Engineer: The site on this UspA-family nucleotide-binding universal stress protein from Propionibacteriales combines a strand's polar backbone, nonpolar side chains and charges of both signs. How can a minibinder satisfy them together?

The target is: MTIVVGFSATPPGRAALLAAADEARLRGTDVLVVNSSRGDAYADPGYAQPADLAWARATLDDAGVTFDVRQEVRGREASEEIVDVLEEVGASLCVIGLRRRSAVGKMLMGSNAHRILMESPCPVLTVRPEEH

The starting binder is: SPYDIIQVKVHVNGEPVIFEVDFDEQDDEELEELMERARELAENSDNPEQAALAMRILRRYYELYR

Modelled complex:
Amino acid sequence: MTIVVGFSATPPGRAALLAAADEARLRGTDVLVVNSSRGDAYADPGYAQPADLAWARATLDDAGVTFDVRQEVRGREASEEIVDVLEEVGASLCVIGLRRRSAVGKMLMGSNAHRILMESPCPVLTVRPEEH
Amino acid sequence: SPYDIIQVKVHVNGEPVIFEVDFDEQDDEELEELMERARELAENSDNPEQAALAMRILRRYYELYR
Repeated sequence: MTIVVGFSATPPGRAALLAAADEARLRGTDVLVVNSSRGDAYADPGYAQPADLAWARATLDDAGVTFDVRQEVRGREASEEIVDVLEEVGASLCVIGLRRRSAVGKMLMGSNAHRILMESPCPVLTVRPEEH
Repeated sequence: SPYDIIQVKVHVNGEPVIFEVDFDEQDDEELEELMERARELAENSDNPEQAALAMRILRRYYELYR
């Protein structure tokens, strides 16, 4: 059983990583961290640098969670990569993060999150960073 | 908690169903409906991952409003 988390080096991506660690601990499952970029990893703020990956690994280690990290630059949207990975590994849960939302009526955002919600073969847990 | 759950997507009879669980955005009637749907999923789903997510929704509600 594998939980796939869409990780980005942004507050929503970190929120997703924390949520995935919690779910994996509660369920006794492994985590696969997926971080990807379409083409220019140096220009993409969501593409993880070594310090960002170290944080993710430490977070999962501290939770006692077995995990792997897959970081890719593939020339396609992150949502396409995540959906393919979900199918490839037979994931039991997908965890993703969103920026703060002000209105419920934004469900059709045309974003990677919307595509994952609609196309994921497994349940999806969507989180946001807690505000102060 | 360093994050809030805002959506849970599950499949019921092969169809995607999305629970909007941002409790701050919902009135009492919407919350009652959400809780009833979550209880139904937790009790009747034969998918253990979906039942676990339904239980997370219910637990979050009881932590805030008991």

Analyst: All structures and outcomes here are model predictions, untested by experiment. The binder's first strand pairs with the target strand from Val124 to Arg128, while its second helix meets target Glu23, Leu93 and Pro123. Each step is compared with the reference, the best design so far.

Engineer: What does Q26D do in a binder loop?

Analyst: It ranks worse and is dropped. Neither glutamine nor aspartate holds a steady target contact. Binder Glu49 loses packing against target Ser92, as does binder Arg56 against target Glu23, but the local contacts don't explain why.

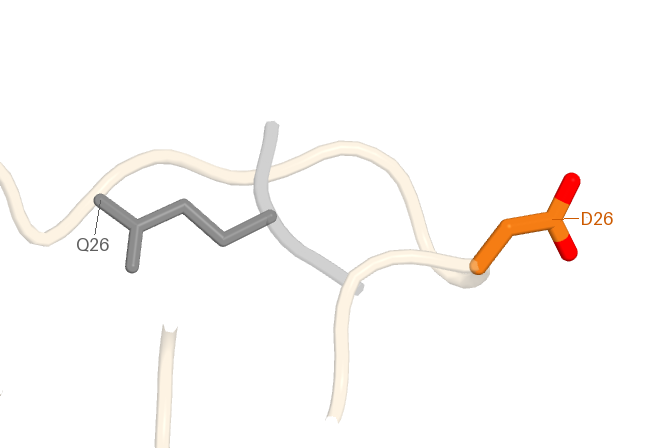
Q26D, with the old binder overlaid on the new pose, shows the old side chain gray and the new orange; target residues, blue in other close-ups, are too distant to appear. In every panel, a dashed line is a polar contact in that particular model; the text goes by what most predictions agree on, which may be fewer bonds.

Engineer: And I6V/Q7V/K9Y, along the first strand?

Analyst: The calculation strongly disfavors it, and no reliable pose emerges. Binder Ile6 and Gln7 normally pair with target Thr126, while Lys9 hydrogen-bonds to the backbone of target Leu117 and Ser120. Losing that ammonium group may matter, but the edits aren't separated.

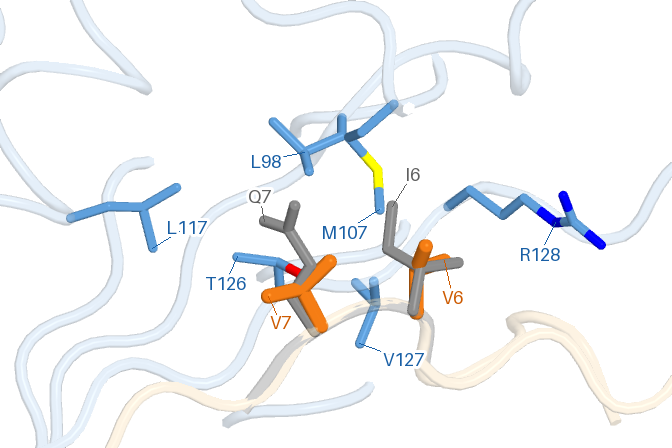
I6V/Q7V is shown with target Leu98, Leu117 and Thr126.

Engineer: How about the aromatic set I6F/L53F/R56Y?

Analyst: It is far inferior by the score, with the binder's placement uncertain. In the reference, Ile6 rests against target Leu98, helix residue Leu53 against target Leu93, and Arg56 forms a salt bridge with target Glu23. The rings may crowd the interface, and tyrosine cannot supply that charge.

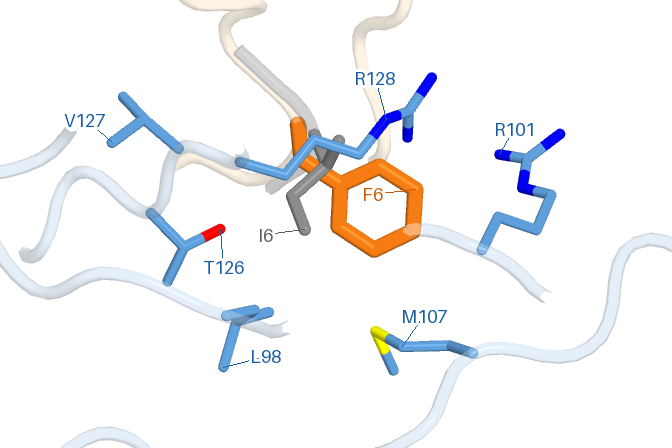
I6F is shown with target Leu98, Thr126 and Arg128.

Engineer: What about P2G/Q7I/V8I?

Analyst: It ranks better and becomes the reference. Binder Ile7 keeps glutamine's backbone bond to target Thr126 and adds packing against it and Leu117, a plausible benefit of a nonpolar, strand-favoring residue. In the opening loop, Gly2 gives up proline's contact with target Leu18 but adds hydrogen bonding to target Glu130. Ile8, like valine, only grazes the target.

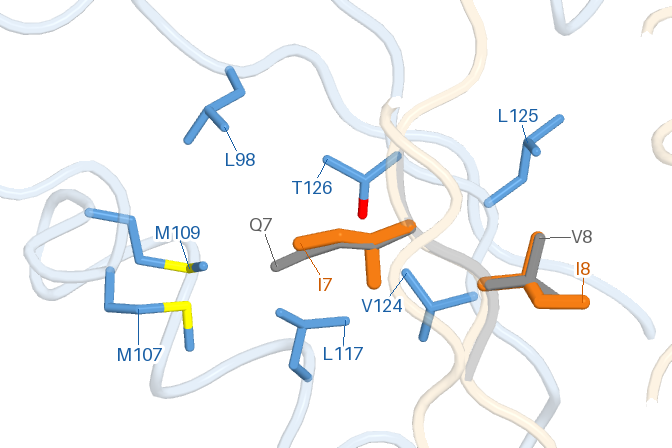
Q7I/V8I appears beside target Leu117, Val124, Leu125 and Thr126.

Engineer: From there, G2V/E49P/R56G?

Analyst: That is predicted to impair binding. Binder Val2 reaches target Leu18, but the helix loses the salt bridges from Glu49 to target Arg27 and from Arg56 to target Glu23. Those losses may outweigh the added packing.

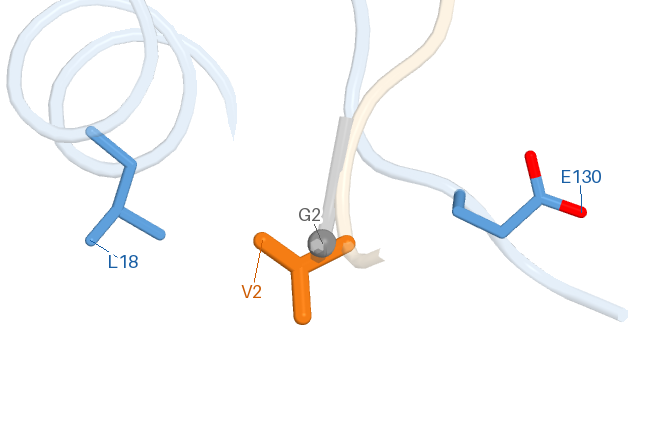
G2V appears with target Leu18 and Glu130.

Engineer: How does Y3R/D4N/E49P fare?

Analyst: It ranks far worse, without a dependable pose. The edits remove binder Tyr3, which lies against target Ala19 and Val127, and the acids at positions 4 and 49 that pair with target Arg128 and Arg27. Any of these could contribute.

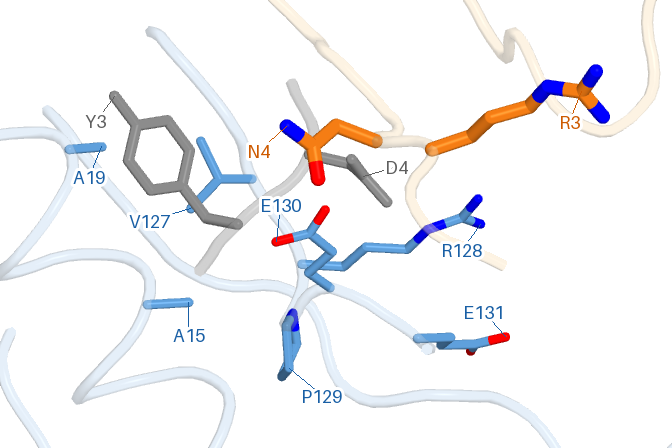
Y3R/D4N is overlaid on the earlier pose, near target Ala19, Val127 and Arg128.

Engineer: And Y3H/D4P/D24N?

Analyst: It is predicted to bind much more weakly, and its contacts can't be trusted. Proline lacks the amide hydrogen used in strand pairing, which might disrupt binder position 4's backbone bond to target Arg128. Loop residue Asp24 also loses the charge it offers that arginine.

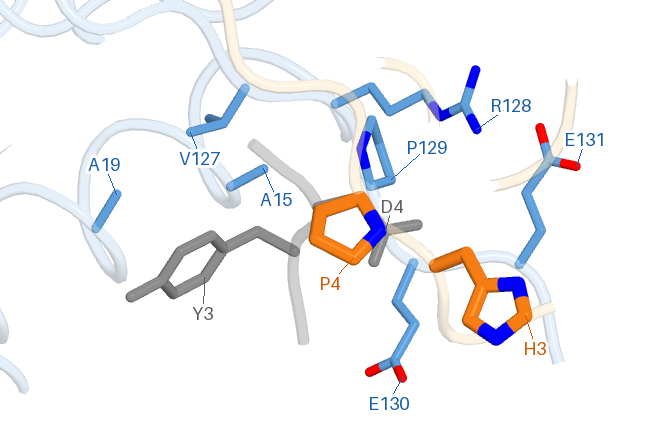
Y3H/D4P is overlaid on the earlier pose, near target Val127, Arg128 and Glu130.

Engineer: What happens with D4S/I5K/D24E?

Analyst: It is far superior by the score, and all three edits carry forward. Binder Asp4 pairs with target Arg128 but sits near the like-charged Glu130. Serine removes that repulsion and hydrogen-bonds to target Arg100, Arg128 and the Pro129 backbone. The binder's longer Glu24 bridges both arginines, where aspartate reaches only Arg128.

Binder Lys5 exchanges isoleucine's packing on target Leu125 for Leu98 and Arg128, pairing with the latter's backbone despite their like charges. Binder Tyr3 loses its packing on the target helix. Better charge matching around the arginines may explain the gain, though no edit is isolated.

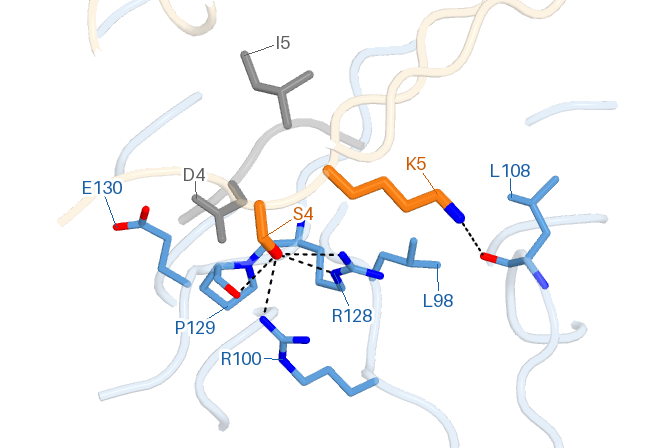
D4S/I5K is shown with target Leu98, Arg100, Arg128 and Glu130, the old binder overlaid on the new pose.

Engineer: What does H11F do alone?

Analyst: It is predicted to improve binding and joins the reference. Histidine at this first-strand position has no lasting target contact, whereas phenylalanine covers target Pro121, Cys122 and Pro123. A nonpolar ring probably suits that proline-rich loop. Binder Gln50 also gains contact with target Pro123, while binder Ile18 leaves target Met118.

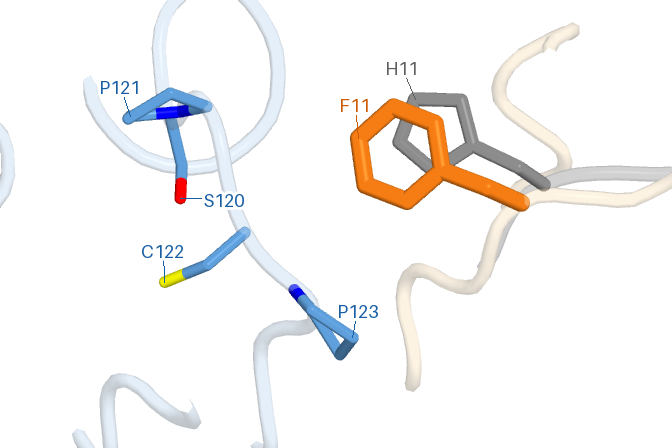
H11F appears beside target Pro121, Cys122 and Pro123.

Engineer: And L53P, in the second helix?

Analyst: It ranks about the same, so leucine stays. Proline keeps contact with target Leu93 and trades Leu125 for Pro123. The helix loses salt bridges to target Arg27 and Asp22, perhaps offset by new contacts from binder Tyr3 and Ile7.

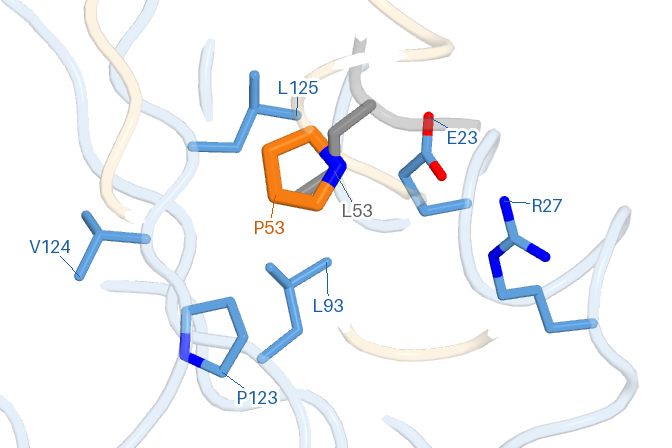
L53P is shown with target Leu93, Pro123 and Leu125.

Engineer: What about S4N/K9R/R60K?

Analyst: These edits are strongly disfavored by the calculation. Binder Asn4 lacks serine's bonds to target Arg100 and Pro129, Arg9 loses lysine's bond to target Ser120, and helix residue Lys60 drops the salt bridge to target Glu130. Binder Phe11 also slips off both prolines. Similar chemistry apparently doesn't guarantee the same geometry.

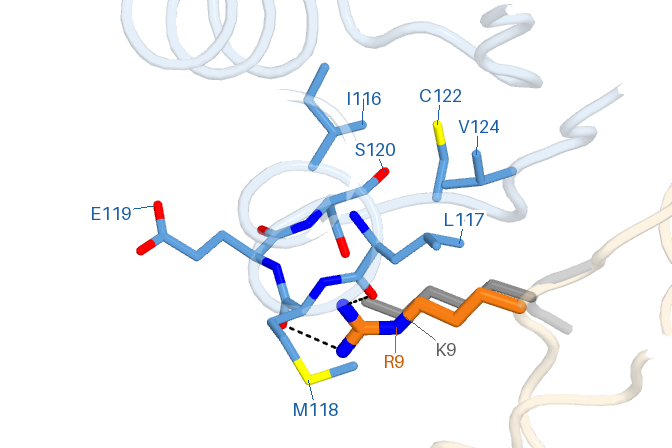
K9R appears with target Leu117, Met118, Ser120 and Val124.

Engineer: How does K5R/I6V/R60H compare?

Analyst: It ranks far worse. Binder Arg5 moves from target Leu98 and Arg128 to Glu23 and Leu125, and Val6 takes over the vacated packing, suggesting a shift in strand pairing. Binder Ser4 loses its side-chain bonds to the target arginines, and His60 doesn't hold target Glu130.

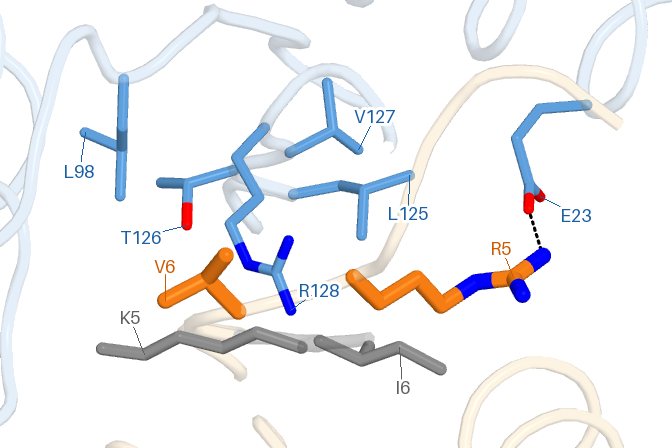
K5R/I6V is shown with target Glu23, Leu98, Leu125 and Arg128, the old binder overlaid on the new pose.

Engineer: And K5F/I7Q/K9R?

Analyst: Much weaker binding is predicted. Binder Phe5 contacts target Met107 but loses lysine's backbone pairing with target Arg128, and Gln7 gives up isoleucine's packing on target Leu117. Binder Ser4 again loses hydrogen bonds. Arg9 still bonds to the target backbone, so the damage may lie earlier along the strand.

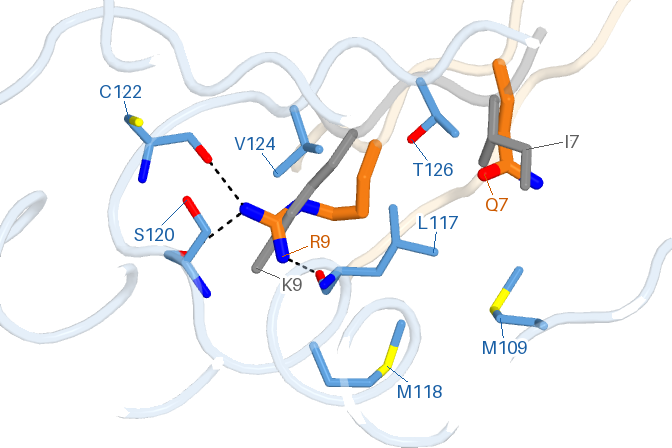
I7Q/K9R appears with target Leu117, Ser120, Cys122 and Thr126.

Engineer: What comes of Y3V/E49D/R60H?

Analyst: It is roughly level by the score, and the reference stands. Binder Val3 keeps tyrosine's contact with target Val127, and Asp49 preserves the salt bridge to target Arg27. His60 loses the bridge to target Glu130, which therefore seems dispensable, unless the other edits compensate.

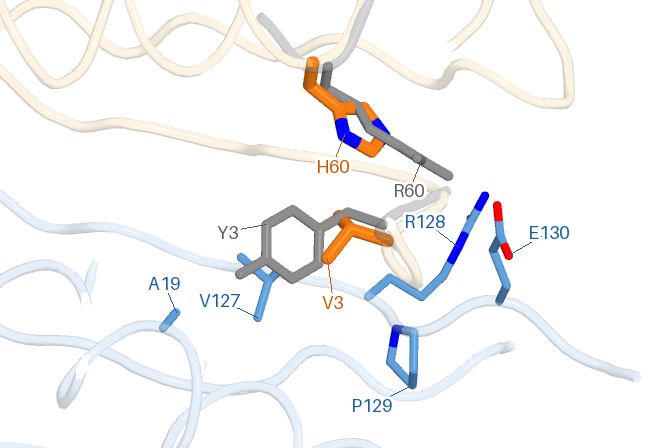
Y3V/R60H is shown with target Val127 and Glu130.

Engineer: How about I6V/F11Y/E24F?

Analyst: It is inferior by the score. Binder position 6 remains peripheral, and Tyr11 trades packing on target Pro121 for a bond to the Ser120 backbone. Phe24 touches target Glu130 but forfeits the salt bridges to Arg100 and Arg128, while binder Ser4 also loses Arg100. Leaving those arginines less satisfied is a plausible cost.

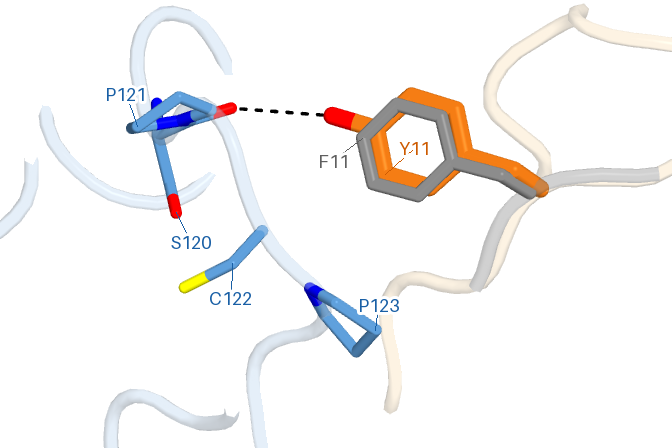
F11Y appears beside target Ser120, Pro121, Cys122 and Pro123.

Engineer: And S4G/F11V/E49W?

Analyst: This step is predicted to impair binding greatly, and the pose shifts. Binder Trp49 replaces the salt bridge to target Arg27 with broad packing around Arg27, Ser92 and Leu93. But Gly4 and Val11 no longer hold the target's arginines and proline-rich loop, so both ends of the binder strand seem to loosen.

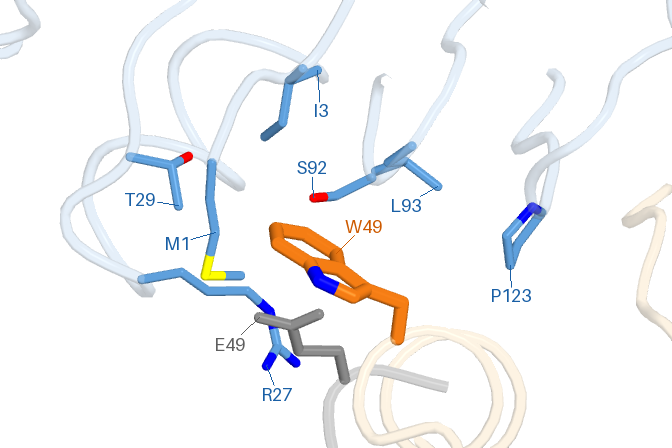
E49W is shown with target Arg27, Ser92 and Leu93.

Engineer: What does Y3R/I8W/E24Q give?

Analyst: It ranks far worse, with no trustworthy pose to explain why. Binder Gln24 lacks the charge that pairs with the target arginines, Arg3 puts a charge where tyrosine meets target Val127, and Trp8 adds bulk where isoleucine only brushes target Val124 and Leu125.

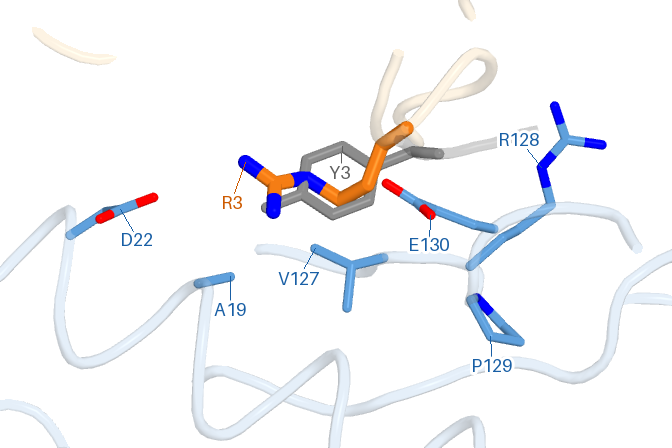
Y3R appears with target Ala19, Asp22 and Val127.

Engineer: Which design is best overall?

Analyst: The one carrying P2G/D4S/I5K/Q7I/V8I/H11F/D24E, which is predicted to bind far more tightly than the start, with a confidently modelled interface.

Its sequence is: SGYSKIIIKVFVNGEPVIFEVDFEEQDDEELEELMERARELAENSDNPEQAALAMRILRRYYELYR

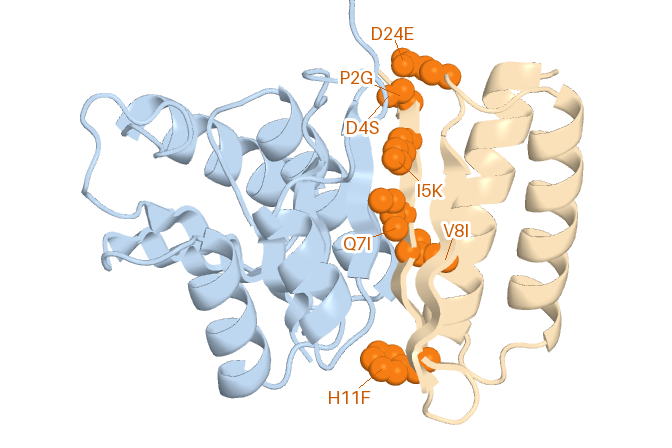
The whole final complex shows the target in pale blue, the binder in pale orange and side chains changed from the start as orange spheres.

Engineer: So what does this target want from a binder?

Analyst: The predictions favor a strand paired with target Val124 through Arg128. On the binder, they favor a small hydrogen-bonding side chain at 4, lysines at 5 for packing and at 9 for backbone carbonyls, a branched nonpolar residue at 7, and a nonpolar ring at 11. Of these, only Phe11 has its benefit isolated.

Around the strand, the favored design places binder Asp22 and Glu24 against target Arg128, with Glu24 also reaching Arg100. Its helix offers an acid at 49 to target Arg27, a nonpolar residue at 53 to target Leu93, and Arg56 to target Asp22 and Glu23. Binder positions 3, 53 and 60 tolerate some change.

The calculation disfavors combinations that neutralize binder position 24 or 49, replace Lys9 or Arg56, put arginine at 3, or disturb the strand pairing, though each warning rests on several edits made together.